# Editing an antibody Fv against a bacterial PIN domain-containing protein

The target is a bacterial PIN domain-containing protein: MRCLIDTNILISAALFPASVPAQAFFKAVTPPHDAVVCDYSFDEMRRVFNRKFPNRIPDFERFVSTMALSVDIVATPPEGEEEAQGDEAKIRDMKDRPIYRAAVAAKVDAILTGDKDFLESGIIQPAMLTVAEFMRTA

The starting Fv, numbered sequentially along each chain: VH: EVQLVESGGGLVQPGGSLKLSCAASGFTFSKYGMNWVRQAPGKGLEWVARIEYDGDYIDTYYADSVKDRFTISRDDSKNTAYLQMNNLKTEDTAVYYCARDAPYRPYNLDYWGQGTLVTVSS VL: QTVVTQEPSLTVSPGGTVTLTCGSSTGAITAESTYNWVQQKPGQAPRGLIGSLGVRFSGTPARFSGSLLGGKAALTLSGVQPEDEAEYYCLLREGYTAVFGGGTKLTVL

Folding the sequences together gives this model.
């Protein structure tokens, strides 16, 4: 399964390597799965660490260095000049739309997320999976 | 059309102060990080400072050579970034450019201004 | 502390192919690295060309491509034109700051 991993899962994995989000991350990078991370999520992670966890920046840097060996890092398509259309418009939080655009452009099967904005969007493709749902897959 | 126009350069004595402006147009300024880059005469480019675009928390970052002397700021209502330069030294003599981060890619500088010359001399 | 190393000068014939490289003193440049290529023609302001992941900025001609090569960022010009004669800088992010390379002077003969 080709999965784009939501920023909050990456933050949790970087901070807490024994956590369930970290286990989901490691499952997603292990065949037959294929993990995708967008550049928008890296920028978001960096800002969160700088502001909320400045003493943990070495853990962030270590995680990013290791992750680059294991995931497909993709460019996030820029926001167009036009208003959001189609399924993207179903994502109400403007901060979540870049992640959705990257997922579509990378042709992922699923987005791994705990965010209700994704989970309650009504979007069928890519699939919106919680960490718990993903951990129950083969 | 994206445009960045620097102003405020000039001649200043060592120890003096100067404030540069970068007027932006053609894009939603509040959604982009902004940078200052300088070029001493006959030399290469030197990154100087960057300001974040997140409206709740505006973090700033500086090259070691200017830290504690220079302050980058922004006024999103005026579509303008600023560089306050204090305690200027002769080695600060350069053309100063402002440059915009590409979408979602900080430090990827896609659009640049024409530059403004700062000369620090006795 | 980080030193970004570029070839000081390169020469290429019109229509030829040339590759510029950008290396870091602190380690390999990889897919998660933040870097970009900047062109400056004599007497002009710099312009951005290509960023991280090899993404061309708006207005960059298709003959410019970006890649990773042996732990370095690489800028390849295929079908070089006389107007490509310029200085090319690599900018690399180091944590929350950034460092330019010394630049590569490209001569088109």
């Amino acid at each position: 399964m080709r999965c784009l991993i939501d920023t909050n899962i990456l933050i949790s994995a970087a901070l807490f390597p024994a956590s369930v989000p970290a286990q989901a991350f490691f499952k997603a990078v292990t065949p037959p799965h294929d993990a995708v991370v967008c550049d928008y999520s890296f920028d978001e992670m960096r800002r969160v660490f700088n502001r909320k966890f400045p003493n943990r920046i070495p853990d962030f840097e270590r995680f990013v260095s290791t992750m680059a060996l294991s995931v497909d890092i993709v460019a996030t398509p820029p926001e167009g000049e036009e208003e959001a259309q189609g399924d993207e418009a179903k994502i109400r939080d403007m901060k979540d739309r870049p992640i959705y655009r990257a997922a579509v452009a990378a042709k992922v099967d699923a987005i791994l997320t705990g965010d209700k904005d994704f989970l309650e969007s009504g979007i069928i493709q890519p699939a919106m999976l919680t960490v718990a749902e993903f951990m129950r897959t083969a | 059309e994206v445009q960045l126009v620097e102003s405020g350069g000039g001649l200043v004595q060592p120890g003096g102060s100067l404030k540069l402006s970068c007027a932006a147009s053609g894009f939603t300024f509040s959604k982009y990080g902004m940078n200052w880059v300088r070029q001493a005469p006959g030399k290469g480019l030197e990154w100087v400072a960057r300001i974040e675009y997140d409206g709740d928390y505006i973090d700033t970052y500086y090259a070691d050579s200017v830290k504690d002397r220079f302050t980058i700021s922004r006024d999103d209502s005026k579509n303008t970034a600023y560089l306050q330069m204090n305690n200027l030294k002769t080695e600060d003599t350069a053309v100063y450019y402002c440059a915009r981060d590409a979408p979602y890619r900080p430090y990827n500088l896609d659009y640049w201004g024409q530059g403004t010359l700062v000369t620090v001399s006795s | 502390q980080t030193v970004v190393t570029q070839e000081p000068s390169l020469t290429v014939s019109p229509g030829g192919t040339v590759t510029l490289t950008c290396g870091s003193s602190t380690g390999a440049i990889t897919a998660e690295s933040t870097y970009n290529w900047v062109q400056q023609k004599p007497g002009q302001a710099p312009r951005g060309l290509i960023g991280s992941l090899g993404v061309r900025f708006s207005g960059t001609p298709a003959r410019f491509s970006g890649s990773l090569l042996g732990g370095k960022a690489a800028l390849t010009l295929s079908g070089v034109q006389p107007e490509d004669e310029a200085e090319y800088y690599c900018l690399l992010r180091e944590g929350y700051t950034a460092v330019f390379g010394g630049g590569t002077k490209l001569t088109v003969l």

All structures here, and all verdicts on whether an edit helps, hurts or preserves binding, are computed rather than measured.

## Light E32→S and light L53→N

With light E32→S and L53→N, the design ranks higher than the start. In CDR-L1, E32 lies against target F42, V64 and A68, while the smaller serine keeps only F42. In CDR-L2, L53 rests on target D39, I73, V74 and A75, whereas asparagine hydrogen-bonds to D39. Light T34 also gains a hydrogen bond to target D43, and heavy Y104 leaves target T76 and P78.

Taking a charge off a greasy patch and giving an aspartate a polar partner could both help. The pair carries forward as the working design.

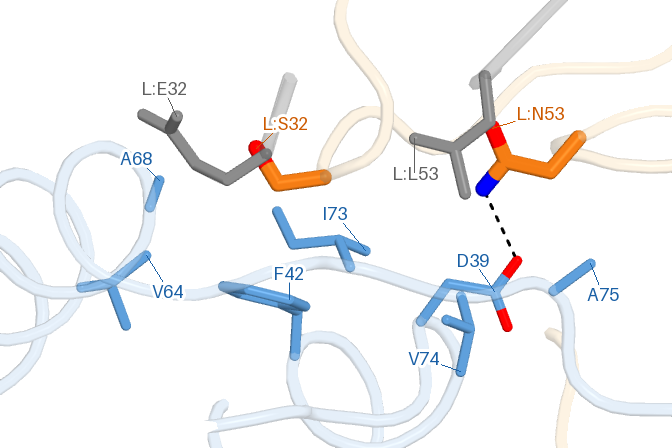
Light E32→S and L53→N, with old side chains gray, new ones orange, and target residues including D39, F42 and V64 blue. In every panel, a dashed line is a polar contact in that particular model; the text follows the consensus of the predictions, so the two can differ.

## Heavy R105→P and light N53→F

Heavy R105→P with light N53→F ranks far lower than the working design. Both original residues engage target D39, R105 through a salt bridge from CDR-H3 and N53 through its hydrogen bond. Neither new side chain can do that, which may explain the drop, though the variant's modelled position is too uncertain to read contacts from.

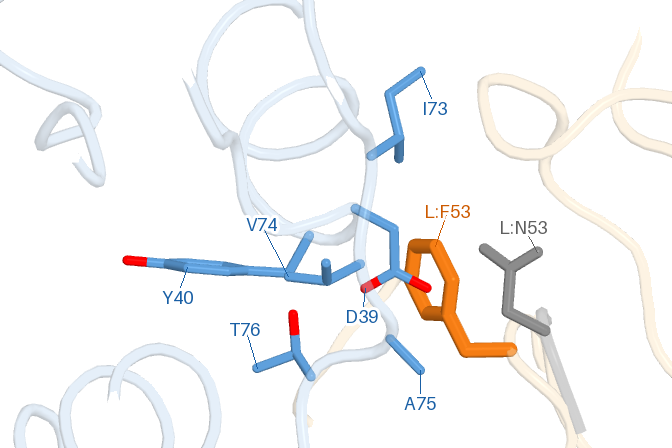
Light N53→F, laid onto the earlier design's pose, near target D39, Y40 and I73.

## Heavy P103→A and heavy R105→S

Combining heavy P103→A and R105→S also ranks far lower, with no dependable placement on the target. P103 only grazes target E79, so the likelier cost is at 105, where a short, neutral serine cannot replace the salt bridge to target D39.

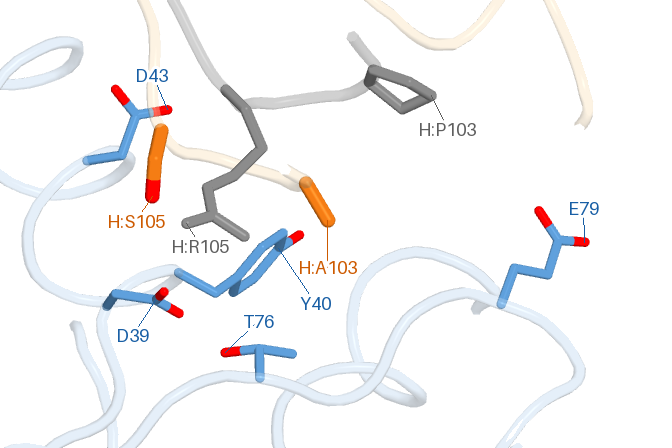
Heavy R105→S and P103→A with target D39, D43 and E79.

## Light S32→T and light Y96→H

The design carrying light S32→T and Y96→H ranks lower. Threonine touches target V64 and A68 in place of F42. In CDR-L3, Y96 spreads across target R46, N50 and I57, but the smaller histidine just brushes N50. Heavy D59 also loses a salt bridge to target R51. Reduced aromatic coverage is a plausible cause, although the threonine may contribute.

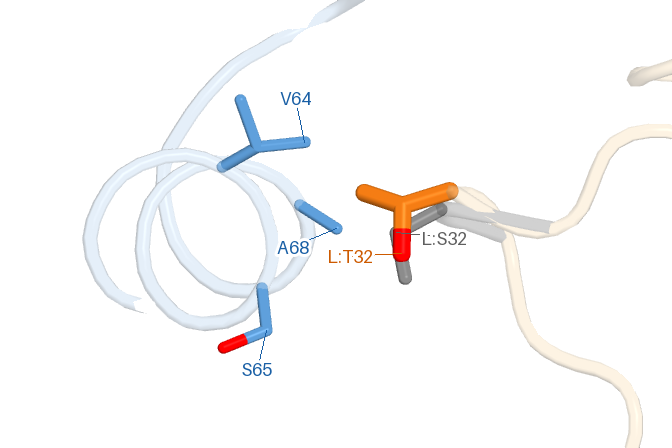
Light S32→T near target V64, S65 and A68, with the old binder laid onto the new pose.

## Heavy E52→W and heavy R105→Y

Heavy E52→W plus R105→Y sends the ranking far lower. E52, in CDR-H2, lies against target R47 and pairs with its charge, as R105 does with the charge of target D39. No reliable complex emerges, suggesting that aromatic bulk is a poor substitute for these ion pairs.

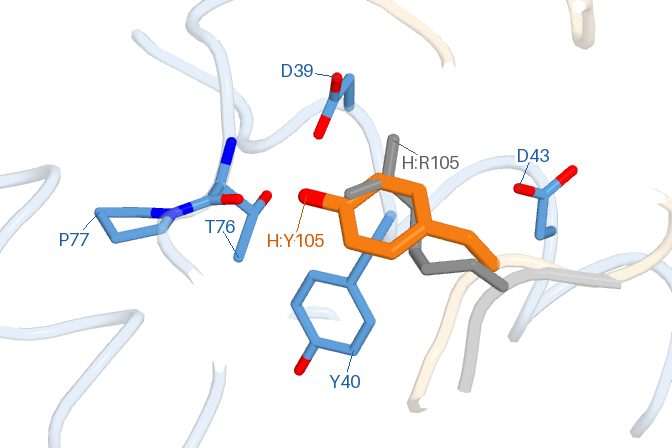
Heavy R105→Y, superimposed on the earlier design's pose, beside target D39, Y40 and D43.

## Heavy R105→E and light N53→T

With heavy R105→E and light N53→T, the design ranks far lower and cannot be placed with any certainty. Glutamate would face target D39 with a like charge, and threonine may be too short to keep asparagine's hydrogen bond to that same aspartate.

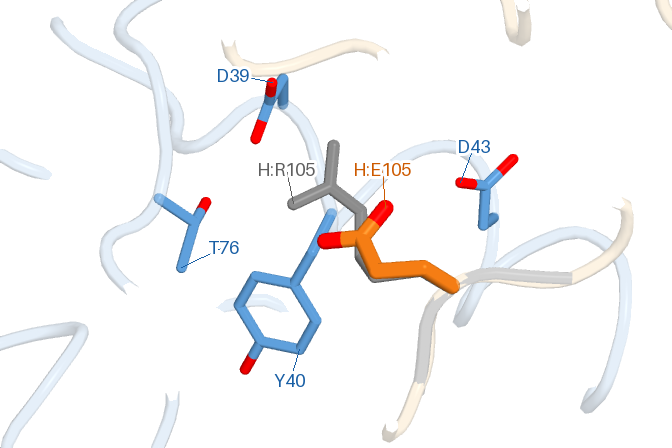
Heavy R105→E, laid onto the earlier design's pose, with target D39, Y40 and D43.

## Heavy Y104→V and light R93→Q

Pairing heavy Y104→V with light R93→Q ranks far lower. In the working design, heavy Y104 leans on target E79, while light R93 forms a salt bridge with target D43 and lies against the like-charged R46. Valine gives up reach and glutamine gives up charge. Either could matter, and the prediction leaves the new arrangement unresolved.

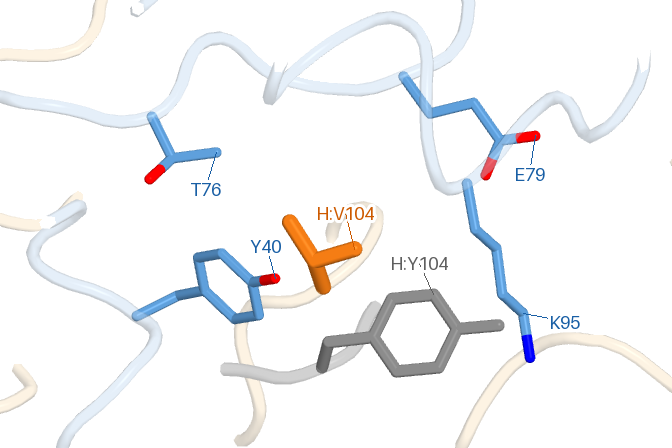
Heavy Y104→V among target Y40, T76, E79 and K95.

## Heavy P103→R and light S33→N

Heavy P103→R with light S33→N ranks higher, and both edits join the working design. The contacts do not explain why. Arginine skims target E79 just as proline does, and light position 33 has no persistent partner before or after. Heavy D54 even loses a salt bridge to target R47, and light T34 its hydrogen bond to target D43. Longer-range attraction between arginine and the acidic target loop is one possibility.

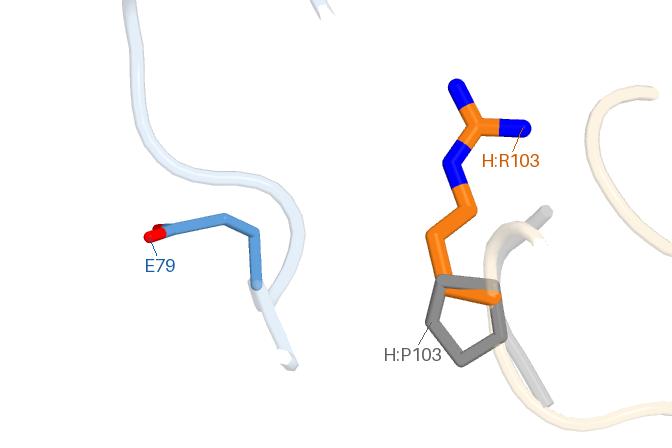
Heavy P103→R beside target E79, with the old binder laid onto the new pose.

## Light R93→Y and light Y96→F

Together, light R93→Y and Y96→F rank lower than the new working design. Tyrosine 93 stays against target R46 without the charge repulsion. Phenylalanine 96 still covers target R46, N50 and I57 but, lacking a hydroxyl, drops the hydrogen bond to the R46 backbone. Elsewhere, light S32 and T34 gain hydrogen bonds to target R46 and D43 respectively, and heavy P106 leaves target Y40. These mixed changes point to no clear cause.

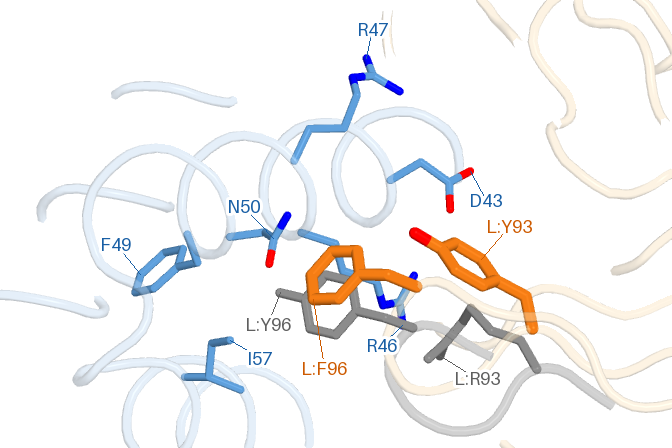
Light Y96→F and R93→Y with target R46, N50 and I57.

## Heavy N108→Q and light R93→Y

Heavy N108→Q alongside light R93→Y ranks higher and becomes the working design. Tyrosine again rests on target R46 without repelling it, while heavy position 108, in CDR-H3, makes no lasting contact in either form. The Fv shifts, bringing heavy Y53 onto target K95 and heavy Y104 against target M94, with a hydrogen bond to its backbone.

Heavy D54 loses its salt bridge to target R51. As in the previous design, heavy P106 leaves target Y40 and light position 96 loses its bond to the target R46 backbone, so those shared losses hardly explain that design's decline. The gain here may come from the shift, which cannot be assigned to either edit alone.

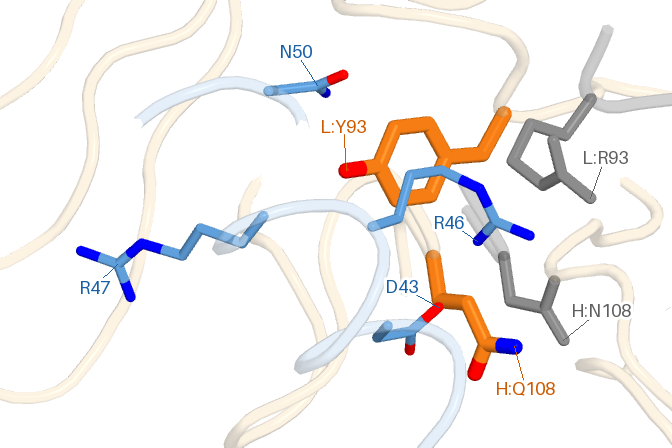
Light R93→Y and heavy N108→Q with target D43, R46, R47 and N50.

## Light T34→K and light G95→Y

Light T34→K and G95→Y together rank far lower. By this stage T34 sits against target D43 and hydrogen-bonds to it again, and the G95 backbone bonds to target N50. Lysine might seem a natural partner for an aspartate, but either larger residue could crowd these close contacts. Without a trustworthy model of the complex, that remains a guess.

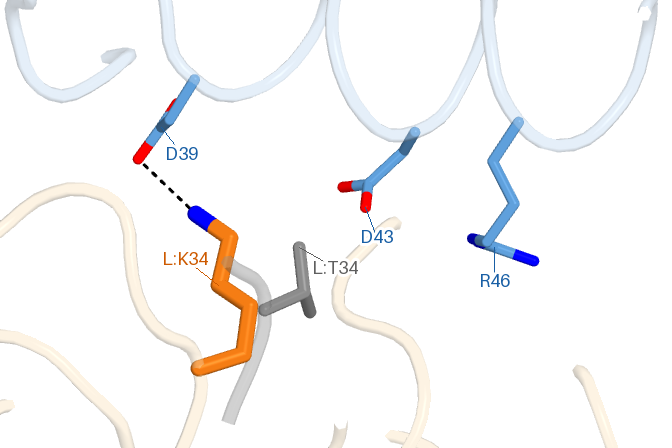
Light T34→K near target D39, D43 and R46.

## Heavy Y53→R and heavy R105→G

The design with heavy Y53→R and R105→G ranks far lower and finds no well-defined position. In the working design, R105 lies along target D39 and Y40 and forms salt bridges to D39 and D43, none of which glycine can supply. Arginine at 53 would also bring a positive charge toward target K95, where the tyrosine rests.

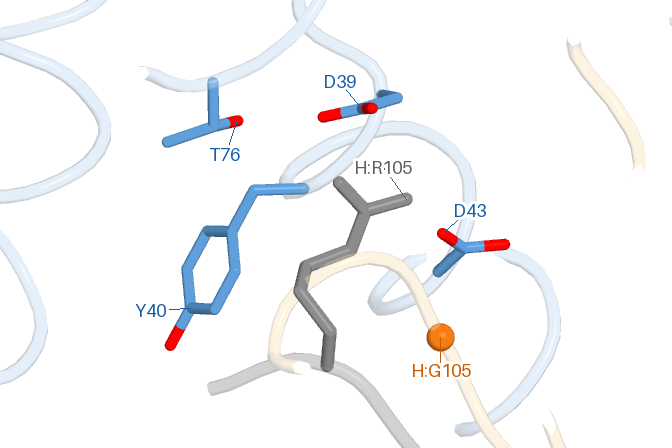
Heavy R105→G with target D39, Y40 and D43.

## Heavy E52→R and light N33→I

Heavy E52→R with light N33→I likewise ranks far lower, its binding geometry uncertain. Light N33 makes only glancing contact with target R46, so suspicion falls mainly on heavy position 52, where the salt bridge to target R47 would become a meeting of like charges.

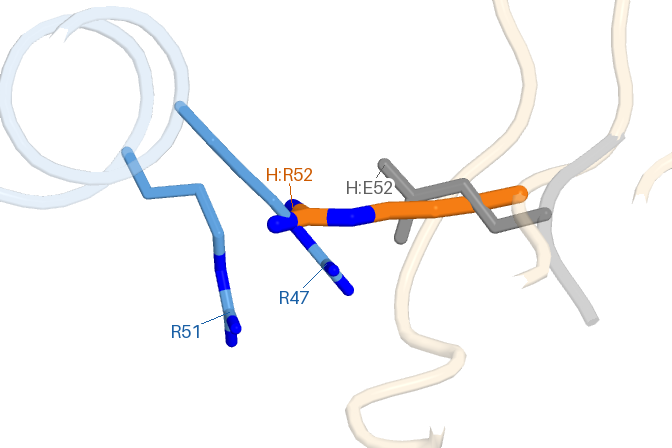
Heavy E52→R, superimposed on the earlier design's pose, near target R47 and R51.

## Heavy D59→G and light G95→P

After heavy D59→G and light G95→P, the ranking is far lower. Glycine removes the CDR-H2 salt bridge to target R51. Proline, which restricts the backbone and has no amide hydrogen, loses the bond to target N50 and only just reaches target E61. The disturbance appears to spread: heavy Y53, heavy R105 and light T34 lose their packing against target K95, D39 and D43 respectively. A new backbone hydrogen bond from light S32 to target R46 evidently does not compensate.

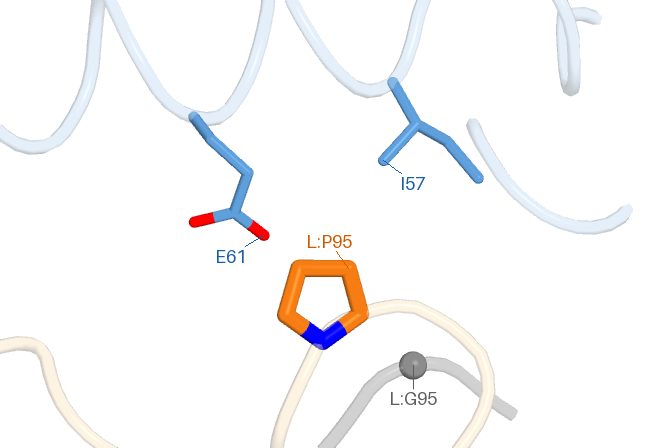
Light G95→P beside target I57 and E61.

## Heavy Y32→K and light S32→V

Heavy Y32→K combined with light S32→V ranks far lower. Heavy Y32, in CDR-H1, presses against target E81 and hydrogen-bonds to it, whereas lysine finds no stable partner despite its complementary charge. Heavy T28 also loses its bonds to target E81 and heavy Y53 leaves target K95, although heavy D54 regains target R51. Valine keeps target F42 and adds V64, so the released E81 loop seems the likelier problem.

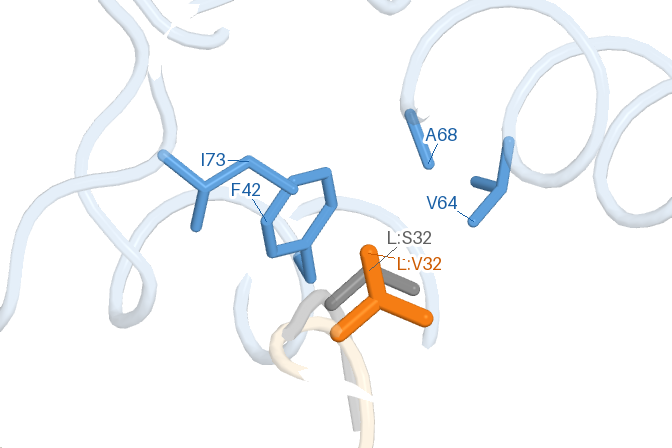
Light S32→V among target F42, V64, A68 and I73.

## The resulting design and what the predictions favor

The best design overall carries heavy P103→R and N108→Q with light E32→S, S33→N, L53→N and R93→Y. It ranks far higher than the start, and its interface is predicted with confidence.

Its sequence: VH: EVQLVESGGGLVQPGGSLKLSCAASGFTFSKYGMNWVRQAPGKGLEWVARIEYDGDYIDTYYADSVKDRFTISRDDSKNTAYLQMNNLKTEDTAVYYCARDARYRPYQLDYWGQGTLVTVSS VL: QTVVTQEPSLTVSPGGTVTLTCGSSTGAITASNTYNWVQQKPGQAPRGLIGSNGVRFSGTPARFSGSLLGGKAALTLSGVQPEDEAEYYCLLYEGYTAVFGGGTKLTVL

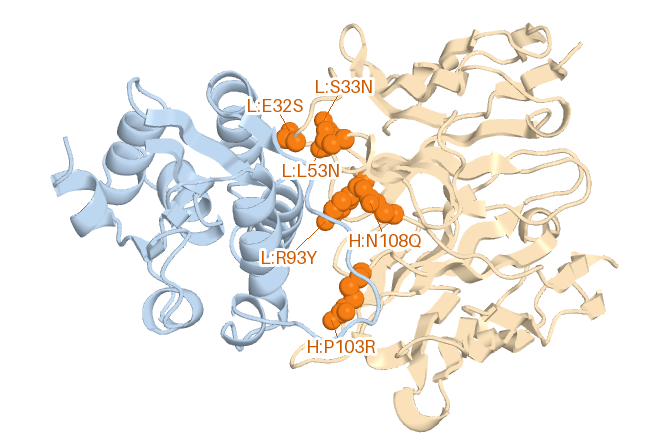
The whole final complex, with the target pale blue, the binder pale orange and side chains that differ from the start as orange spheres.

Because the edits come in pairs, preferences at single positions are inferences. The most consistent is for arginine at heavy 105, facing target D39 and D43: every design replacing it ranks far lower. The predictions favor compact hydrogen-bonding residues around it, light N53 and T34, and acidic heavy E52 and D59 opposite target R47 and R51.

Tyrosines carry much of the remaining modelled interface: heavy Y104 against target Y40, E79, M94 and P98, heavy Y53 on target K95, heavy Y32 on target E81, and light Y93 and Y96 on target R46 and N50. Small residues are favored at light 32, with serine beside target F42, and at light 95, where glycine's backbone meets target N50.

The predictions argue against removing or reversing the heavy chain's paired charges, adding bulk or rigidity at the close polar contacts, and trading interface tyrosines for smaller or charged side chains.